Q: The site on this target, a Maf family protein from Pseudomonadota, features a tryptophan that meets every CDR loop of a nanobody binder.

The target sequence is: MSKEKLVLASKSAARRAMLENAGVAFEVRVAGVDEDAIKARSRDLDAAALAVRLAEAKALAVSRDDEAAWVLGSDQTLAFDGGLISKAKTLEAARGRLKSMRGKTHHLHSGAALAVKGQVVWSGVDTVQMRMRDFSEAFL

The starting nanobody is: QVQLQESGGGLVQAGGSLRLSCVASGRSVSDDLMVWFRQAPGKERKFVAAIHRTTAYYAESVKGRFTISRDNAKNTVHLQMNSLKPEDTAVYYCHSVDLRVMEFYWGKGTQVTVSS

Folding the sequences together gives this model.
């Protein structure tokens, strides 16, 4: 039995830790993906579906260049009041964002996809509820 | 820890049908990603179809002609192949991926030959 080559196409510390704790051998390769173009083509998708679409794009970008590898793509989106939360550009915008979120529930969607030979062969999403403190490290 | 055994291959005329089976043993694969690949002589292995739970994925070359399905009671995955063409001639391999730990298992393959 030969081991399959596994590549993680994500910077996700959580995903890397999962594979390491399971004793899985893998390589990390950062995907060059135009996320803004994907979001523009995907405006009808909710946050969970967008996380999956982004994970798929990252997996495919690496898989097209490495036909021997299984490629695991990953991405996350954060939703509040049913809308995507974007990174604040100014201190004033950041403070206003934090005030509106204080004490309220948000949803973190973690999308994952597996690709081989340039073909997505699986995708999925996991969603967790978060309070303000829980997501500040990932976004602020 | 998972053994996979394919069956159902054989010789069939173009336009005909075959049904492949992949029986798993060692543990339940009901929550695994189950995949069919094929390899023609002298060529690279190509993706055919996959299923996870109730969601199926197909290569464009087989969409509409092939159907992947599973029977969890028998720990078995099937590939129904209709409207077969000579270019479908290959060894067909069953593959299982335990998505929790990213472990991979291969079957030994079953030969499908489609004659004109």
């Amino acid at each position: 039995m030969s081991k399959e080559k596994l590549v993680l196409a994500s910077k996700s510390a959580a995903r890397r830790a999962m594979l390491e704790n399971a004793g899985v051998a893998f390589e990390v390769r950062v995907a060059g993906v135009d996320e803004d173009a994907i979001k523009a083509r995907s405006r009808d998708l909710d946050a969970a579906a967008l996380a999956v679409r982004l994970a798929e794009a990252k997996a495919l970008a690496v898989s097209r260049d490495d036909e021997a590898a299984w490629v695991l793509g990953s991405d996350q989106t954060l939703a509040f009041d049913g809308g995507l939360i974007s990174k604040a550009k100014t201190l004033e915008a950041a403070r206003g964002r934090l005030k509106s979120m204080r004490g309220k529930t948000h949803h973190l969607h973690s999308g994952a996809a597996l690709a081989v030979k340039g073909q997505v062969v699986w995708s999925g999403v996991d969603t967790v509820q978060m309070r303000m403190r829980d997501f500040s490290e990932a976004f602020l | 820890q998972v053994q996979l055994q394919e069956s159902g291959g054989g010789l069939v005329q173009a336009g005909g049908s075959l049904r492949l089976s992949c029986v798993a043993s060692g543990r339940s694969v009901s929550d695994d990603l189950m995949v069919w690949f094929r390899q023609a002589p002298g060529k690279e292995r190509k993706f055919v179809a996959a299923i996870h739970r109730t969601t199926a994925y197909y290569a464009e070359s087989v969409k509409g002609r092939f159907t992947i399905s599973r029977d969890n009671a028998k720990n078995t995955v099937h590939l129904q192949m209709n409207s077969l063409k000579p270019e479908d001639t290959a060894v067909y391999y069953c593959h299982s991926v335990d998505l929790r730990v990213m472990e991979f298992y291969w079957g030994k393959g079953t030969q499908v030959t489609v004659s004109s």

How do they fit together?

A: That tryptophan is the target's Trp122, surrounded by the binder's Leu33, His52, Tyr57 and Leu99. Another target tryptophan, Trp70, lies against the binder's Phe37, His95, Val97 and Phe104. Numbering runs sequentially along each chain, not by an antibody scheme. All structures and changes in binding here are computed, not measured.

Q: With the starting design as the reference, would the binder bind better or worse after Y57T/L99Y?

A: Far worse, by prediction. Tyr57 in CDR2 rests on the target's Val121 and Trp122 and hydrogen-bonds to the backbone of Ser123, while Leu99 in CDR3 leans on Trp122. The variant has no reliable placement on the target. Threonine may be too short, or tyrosine too bulky, but the pair leaves the cause open.

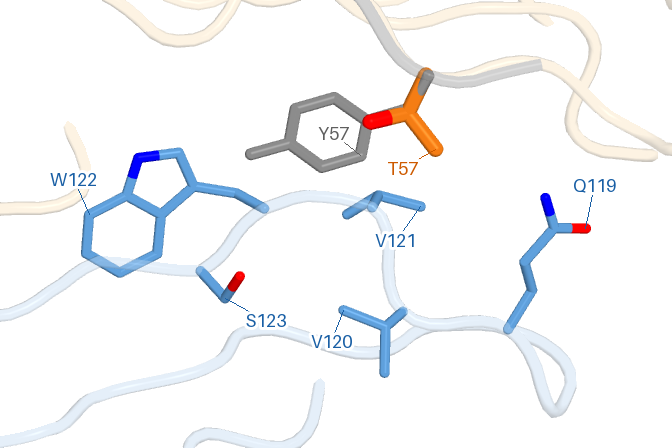
Y57T beside target residues Gln119 to Ser123, with the old side chain gray, the new one orange and the target's residues blue. In every panel, a dashed line is a polar contact in that particular model; the description keeps to bonds found in a majority of the models.

Q: Is V101I harmful or helpful?

A: Neither, the prediction suggests, so the reference stays. Val101 in CDR3 only grazes the target's Val24, and isoleucine brushes Ala22 as well. The binder's His95 and Trp106 stop packing against the target's Glu4. An extra methyl group probably buries little at such a loose contact.

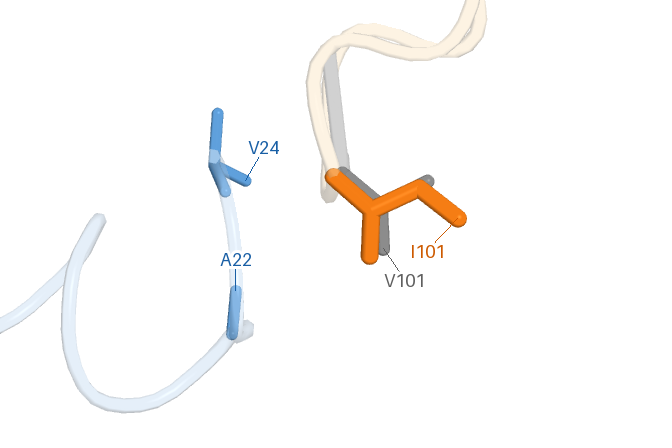
V101I near the target's Ala22 and Val24.

Q: Would F104K likely compromise the binder's hold on the target?

A: Yes, the predicted hold is far weaker. Phe104 in CDR3 lies against the target's Trp70 and Glu4, and with lysine no dependable bound arrangement emerges. Lysine could in principle pair with the glutamate, but the nonpolar cover over Trp70 seems to matter more.

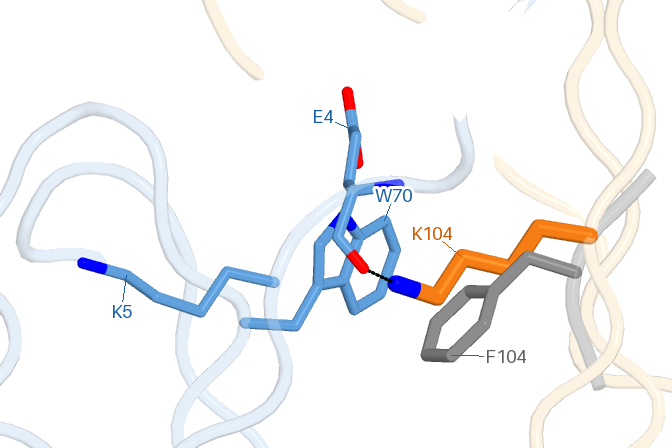
F104K with the target's Glu4, Lys5 and Trp70.

Q: Can you tell me whether binding gets worse or better with the L99F variant?

A: Much worse, as modelled. The binder's Leu99 sits against the target's Trp122, whereas phenylalanine leaves the binder without a convincing position. Both are hydrophobic, so the likely difficulty is fitting a broad, rigid ring there.

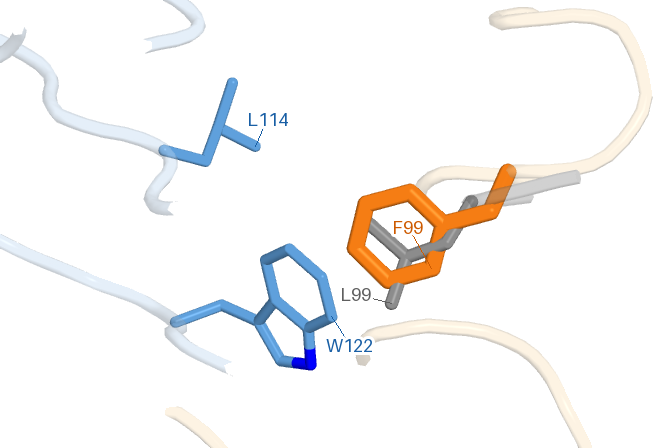
L99F with the target's Leu114 and Trp122.

Q: Would the binder bind better or worse after L99Y/F104Y?

A: Far worse is the expectation. This replaces the leucine on the target's Trp122 and adds a hydroxyl to the ring on Trp70, and the resulting complex is too uncertain to read contacts from. Given L99F, a ring at binder position 99 could be explanation enough, so F104Y alone cannot be judged.

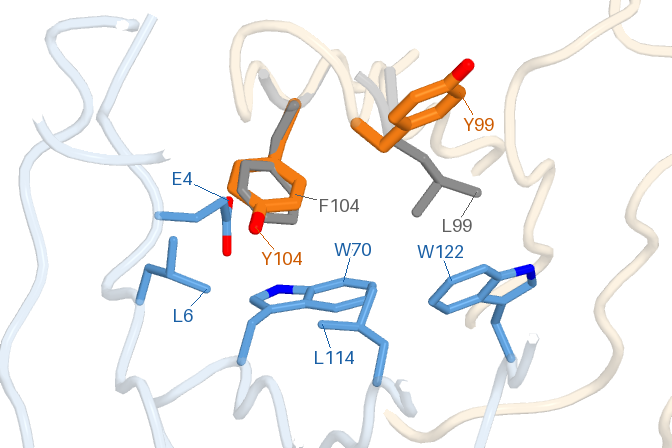
L99Y/F104Y laid onto the reference's pose, with the target's Glu4, Trp70 and Trp122.

Q: Is L33V harmful or helpful?

A: Helpful, according to the prediction, and this variant becomes the reference. Valine in CDR1 keeps leucine's contact with the target's Trp122. Elsewhere, the binder's Ala50 now meets the target's Val121, and its Glu103 and Tyr105 reach Met1, while its His95 and Trp106 lose their packing on Glu4. The shorter side chain may let the binder settle a little differently.

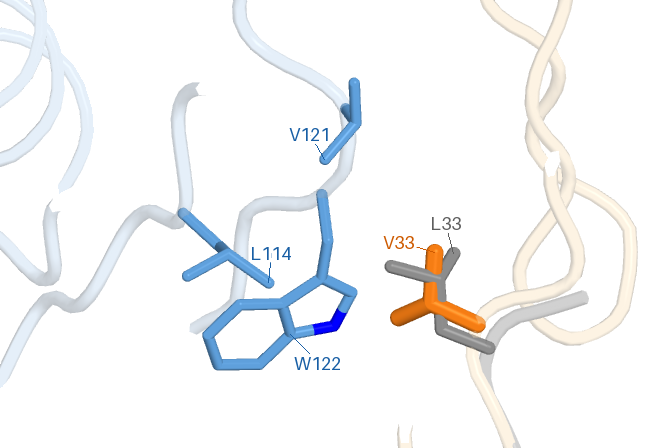
L33V with the target's Leu114, Val121 and Trp122.

Q: Would Y57R likely compromise the hold?

A: Unlikely; the hold is predicted to tighten, and the mutation is carried forward. In the reference, Tyr57 lies along the target's Val120, Val121 and Trp122 and hydrogen-bonds to Ser123. Arginine keeps that packing and a bond to Ser123, though not the one to its backbone, and adds a salt bridge with the target's Glu56. Its long stem seems to stand in for the ring while its charged tip finds a new partner. The binder's Glu44 also pairs with the target's Lys117.

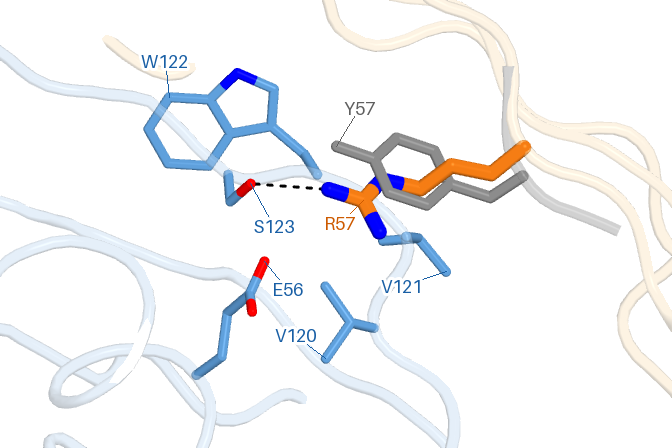
Y57R with the target's Glu56 and Val120 to Ser123.

Q: Does binding get worse or better with the V33F variant?

A: Much worse, the modelling indicates. The binder's Val33 touches the target's Trp122, and with phenylalanine no trustworthy complex forms. Since valine and leucine both fit here, the ring probably crowds the tryptophan.

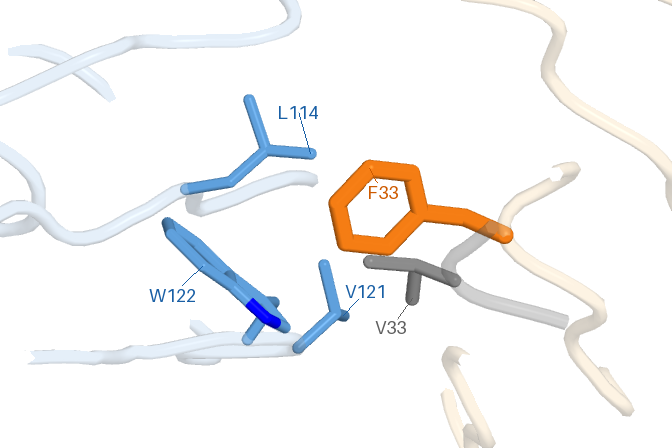
V33F with the target's Leu114, Val121 and Trp122.

Q: Would the binder bind better or worse after H52I/R100W?

A: Far worse, as computed, with no well-defined way of docking. His52 in CDR2 both presses on the target's Trp122 and hydrogen-bonds to it, while Arg100 in CDR3 hardly reaches the target's Ala22. Isoleucine's side chain cannot make that bond, and tryptophan trades a charge for a large ring. Either mutation could be responsible.

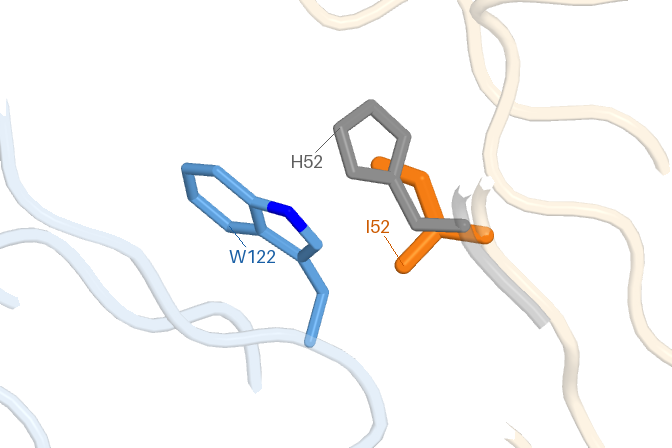
H52I beside the target's Trp122.

Q: Is M102F/Y105K harmful or helpful?

A: Helpful, by prediction, and both mutations join the reference. Met102 in CDR3 contacts the target's Leu6, Val24 and Leu114, whereas phenylalanine nestles among Leu6, Leu19 and Leu72. The binder's Tyr105 touches the target's Met1, but lysine finds no lasting partner. A ring filling a leucine-lined hollow is the plausible source of the gain, although neither mutation is seen alone.

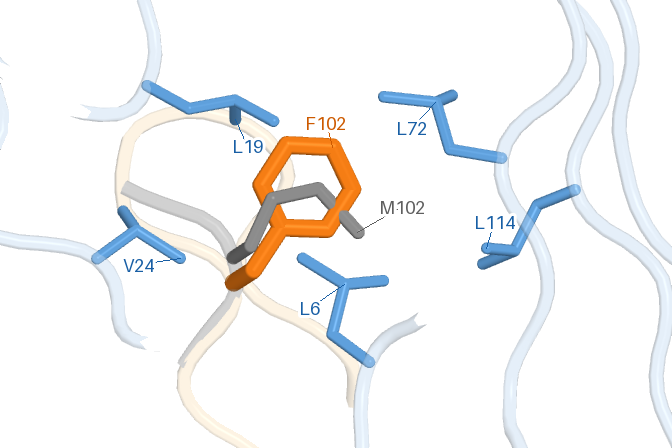
M102F among the target's Leu6, Leu19, Val24, Leu72 and Leu114.

Q: Would F104M likely compromise the hold?

A: Unlikely; the modelled hold stays about the same, and the reference keeps Phe104. Methionine covers the target's Glu4 and Trp70 as phenylalanine does. Taken with F104K, this suggests that the position needs a sizeable nonpolar side chain, which need not be aromatic.

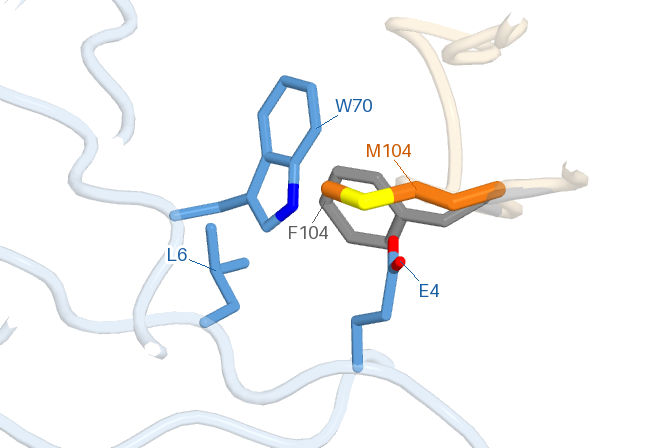
F104M with the target's Glu4, Leu6 and Trp70.

Q: Can you tell me whether binding gets worse or better with the V97P variant?

A: Much worse, in the prediction. Val97 in CDR3 spans the target's Trp70 and Leu114, and the proline variant cannot be placed with any assurance. Proline restricts the backbone and lacks an amide hydrogen, so it may distort the loop that presents the binder's Leu99 and Phe102.

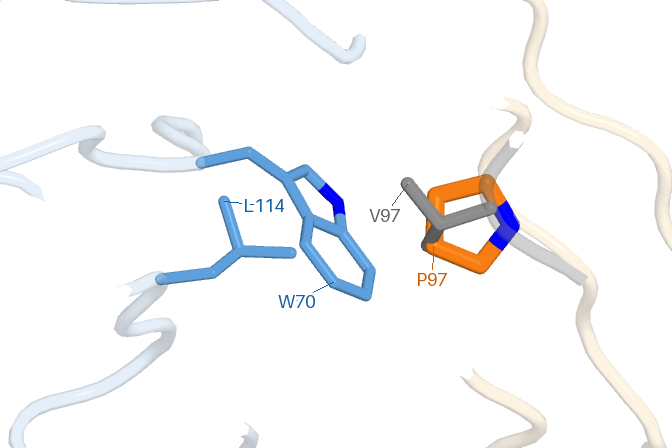
V97P with the target's Trp70 and Leu114.

Q: Would the binder bind better or worse after H95F?

A: Worse, as modelled, so histidine stays. His95, at the base of CDR3, rests on the target's Trp70. Phenylalanine keeps that contact and adds one with Glu4, so the contacts do not explain the loss. Histidine's smaller size or its polarity may suit this spot.

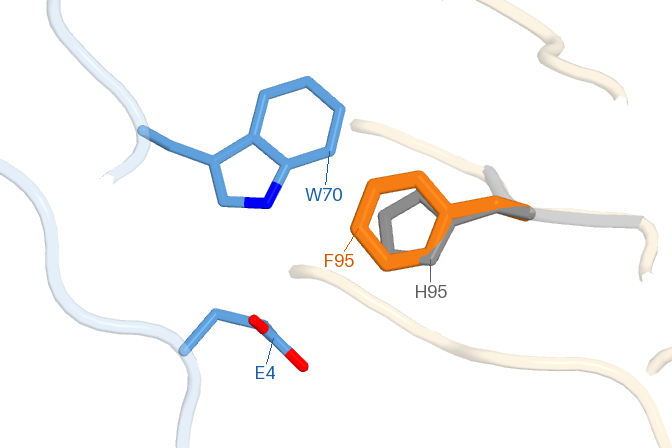
H95F with the target's Glu4 and Trp70.

Q: Is L99I harmful or helpful?

A: Neither, by the computed result, and Leu99 remains. Isoleucine also sits against the target's Trp122, though the binder's Val97 loses touch with the target's Leu114. The position appears to accept a differently branched side chain of the same size far more readily than a ring.

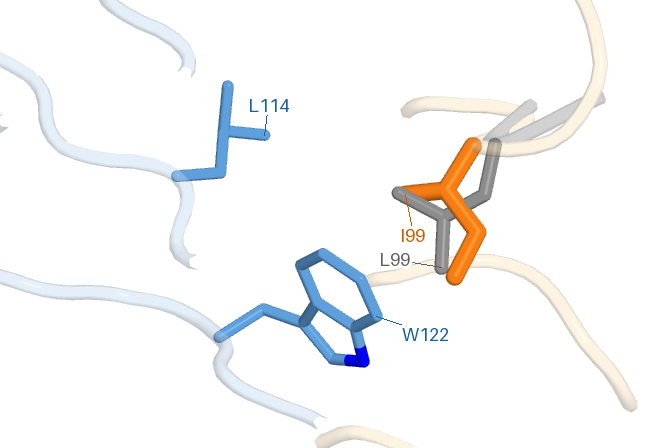
L99I with the target's Leu114 and Trp122.

Q: Would V33L likely compromise the hold?

A: Unlikely; the expected hold is similar, and the reference keeps valine. The restored leucine contacts the target's Trp122 as valine does, while the binder's Val97 again parts from Leu114. Valine's earlier advantage does not show now that Y57R and M102F/Y105K are present, so it may depend on the surrounding sequence.

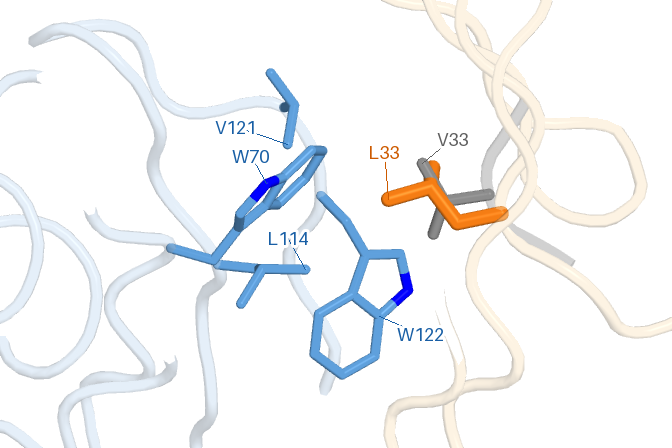
V33L with the target's Trp70, Leu114, Val121 and Trp122.

Q: Which design comes out best overall?

A: The one carrying L33V/Y57R/M102F/Y105K, which has a confidently modelled interface and is predicted to bind far better than the start.

Its sequence is: QVQLQESGGGLVQAGGSLRLSCVASGRSVSDDVMVWFRQAPGKERKFVAAIHRTTARYAESVKGRFTISRDNAKNTVHLQMNSLKPEDTAVYYCHSVDLRVFEFKWGKGTQVTVSS

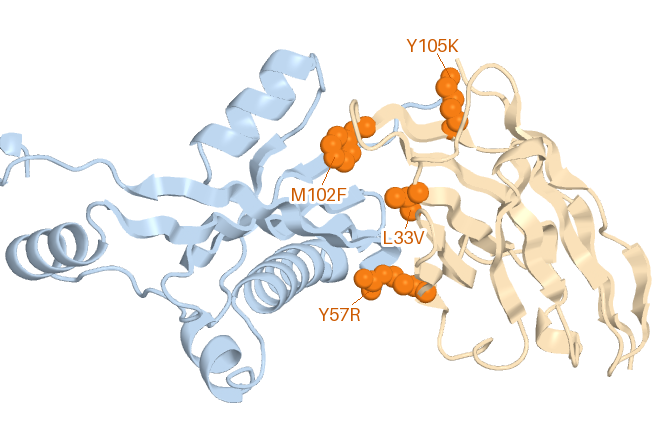
The whole final complex, with the target pale blue, the binder pale orange and the side chains that differ from the start as orange spheres.

Q: What does this target want from a binder?

A: The predictions favor a close fit around both of its tryptophans. At Trp122, that means aliphatic binder side chains, valine or leucine at 33 and leucine or isoleucine at 99, alongside the hydrogen-bonding His52. At Trp70, it means Val97, His95 and either phenylalanine or methionine at 104, with the framework's Phe37 next to them.

They also favor arginine at binder position 57, which lies along the target's strand and reaches Glu56. Phenylalanine at 102 appears to suit the target's leucine cluster, though it is only seen together with Lys105.

The predictions argue against aromatic rings at 33 and 99, phenylalanine at 95, proline at 97, lysine at 104 and the combination H52I/R100W. The site is largely hydrophobic, but added bulk seems useful only where there is room for it.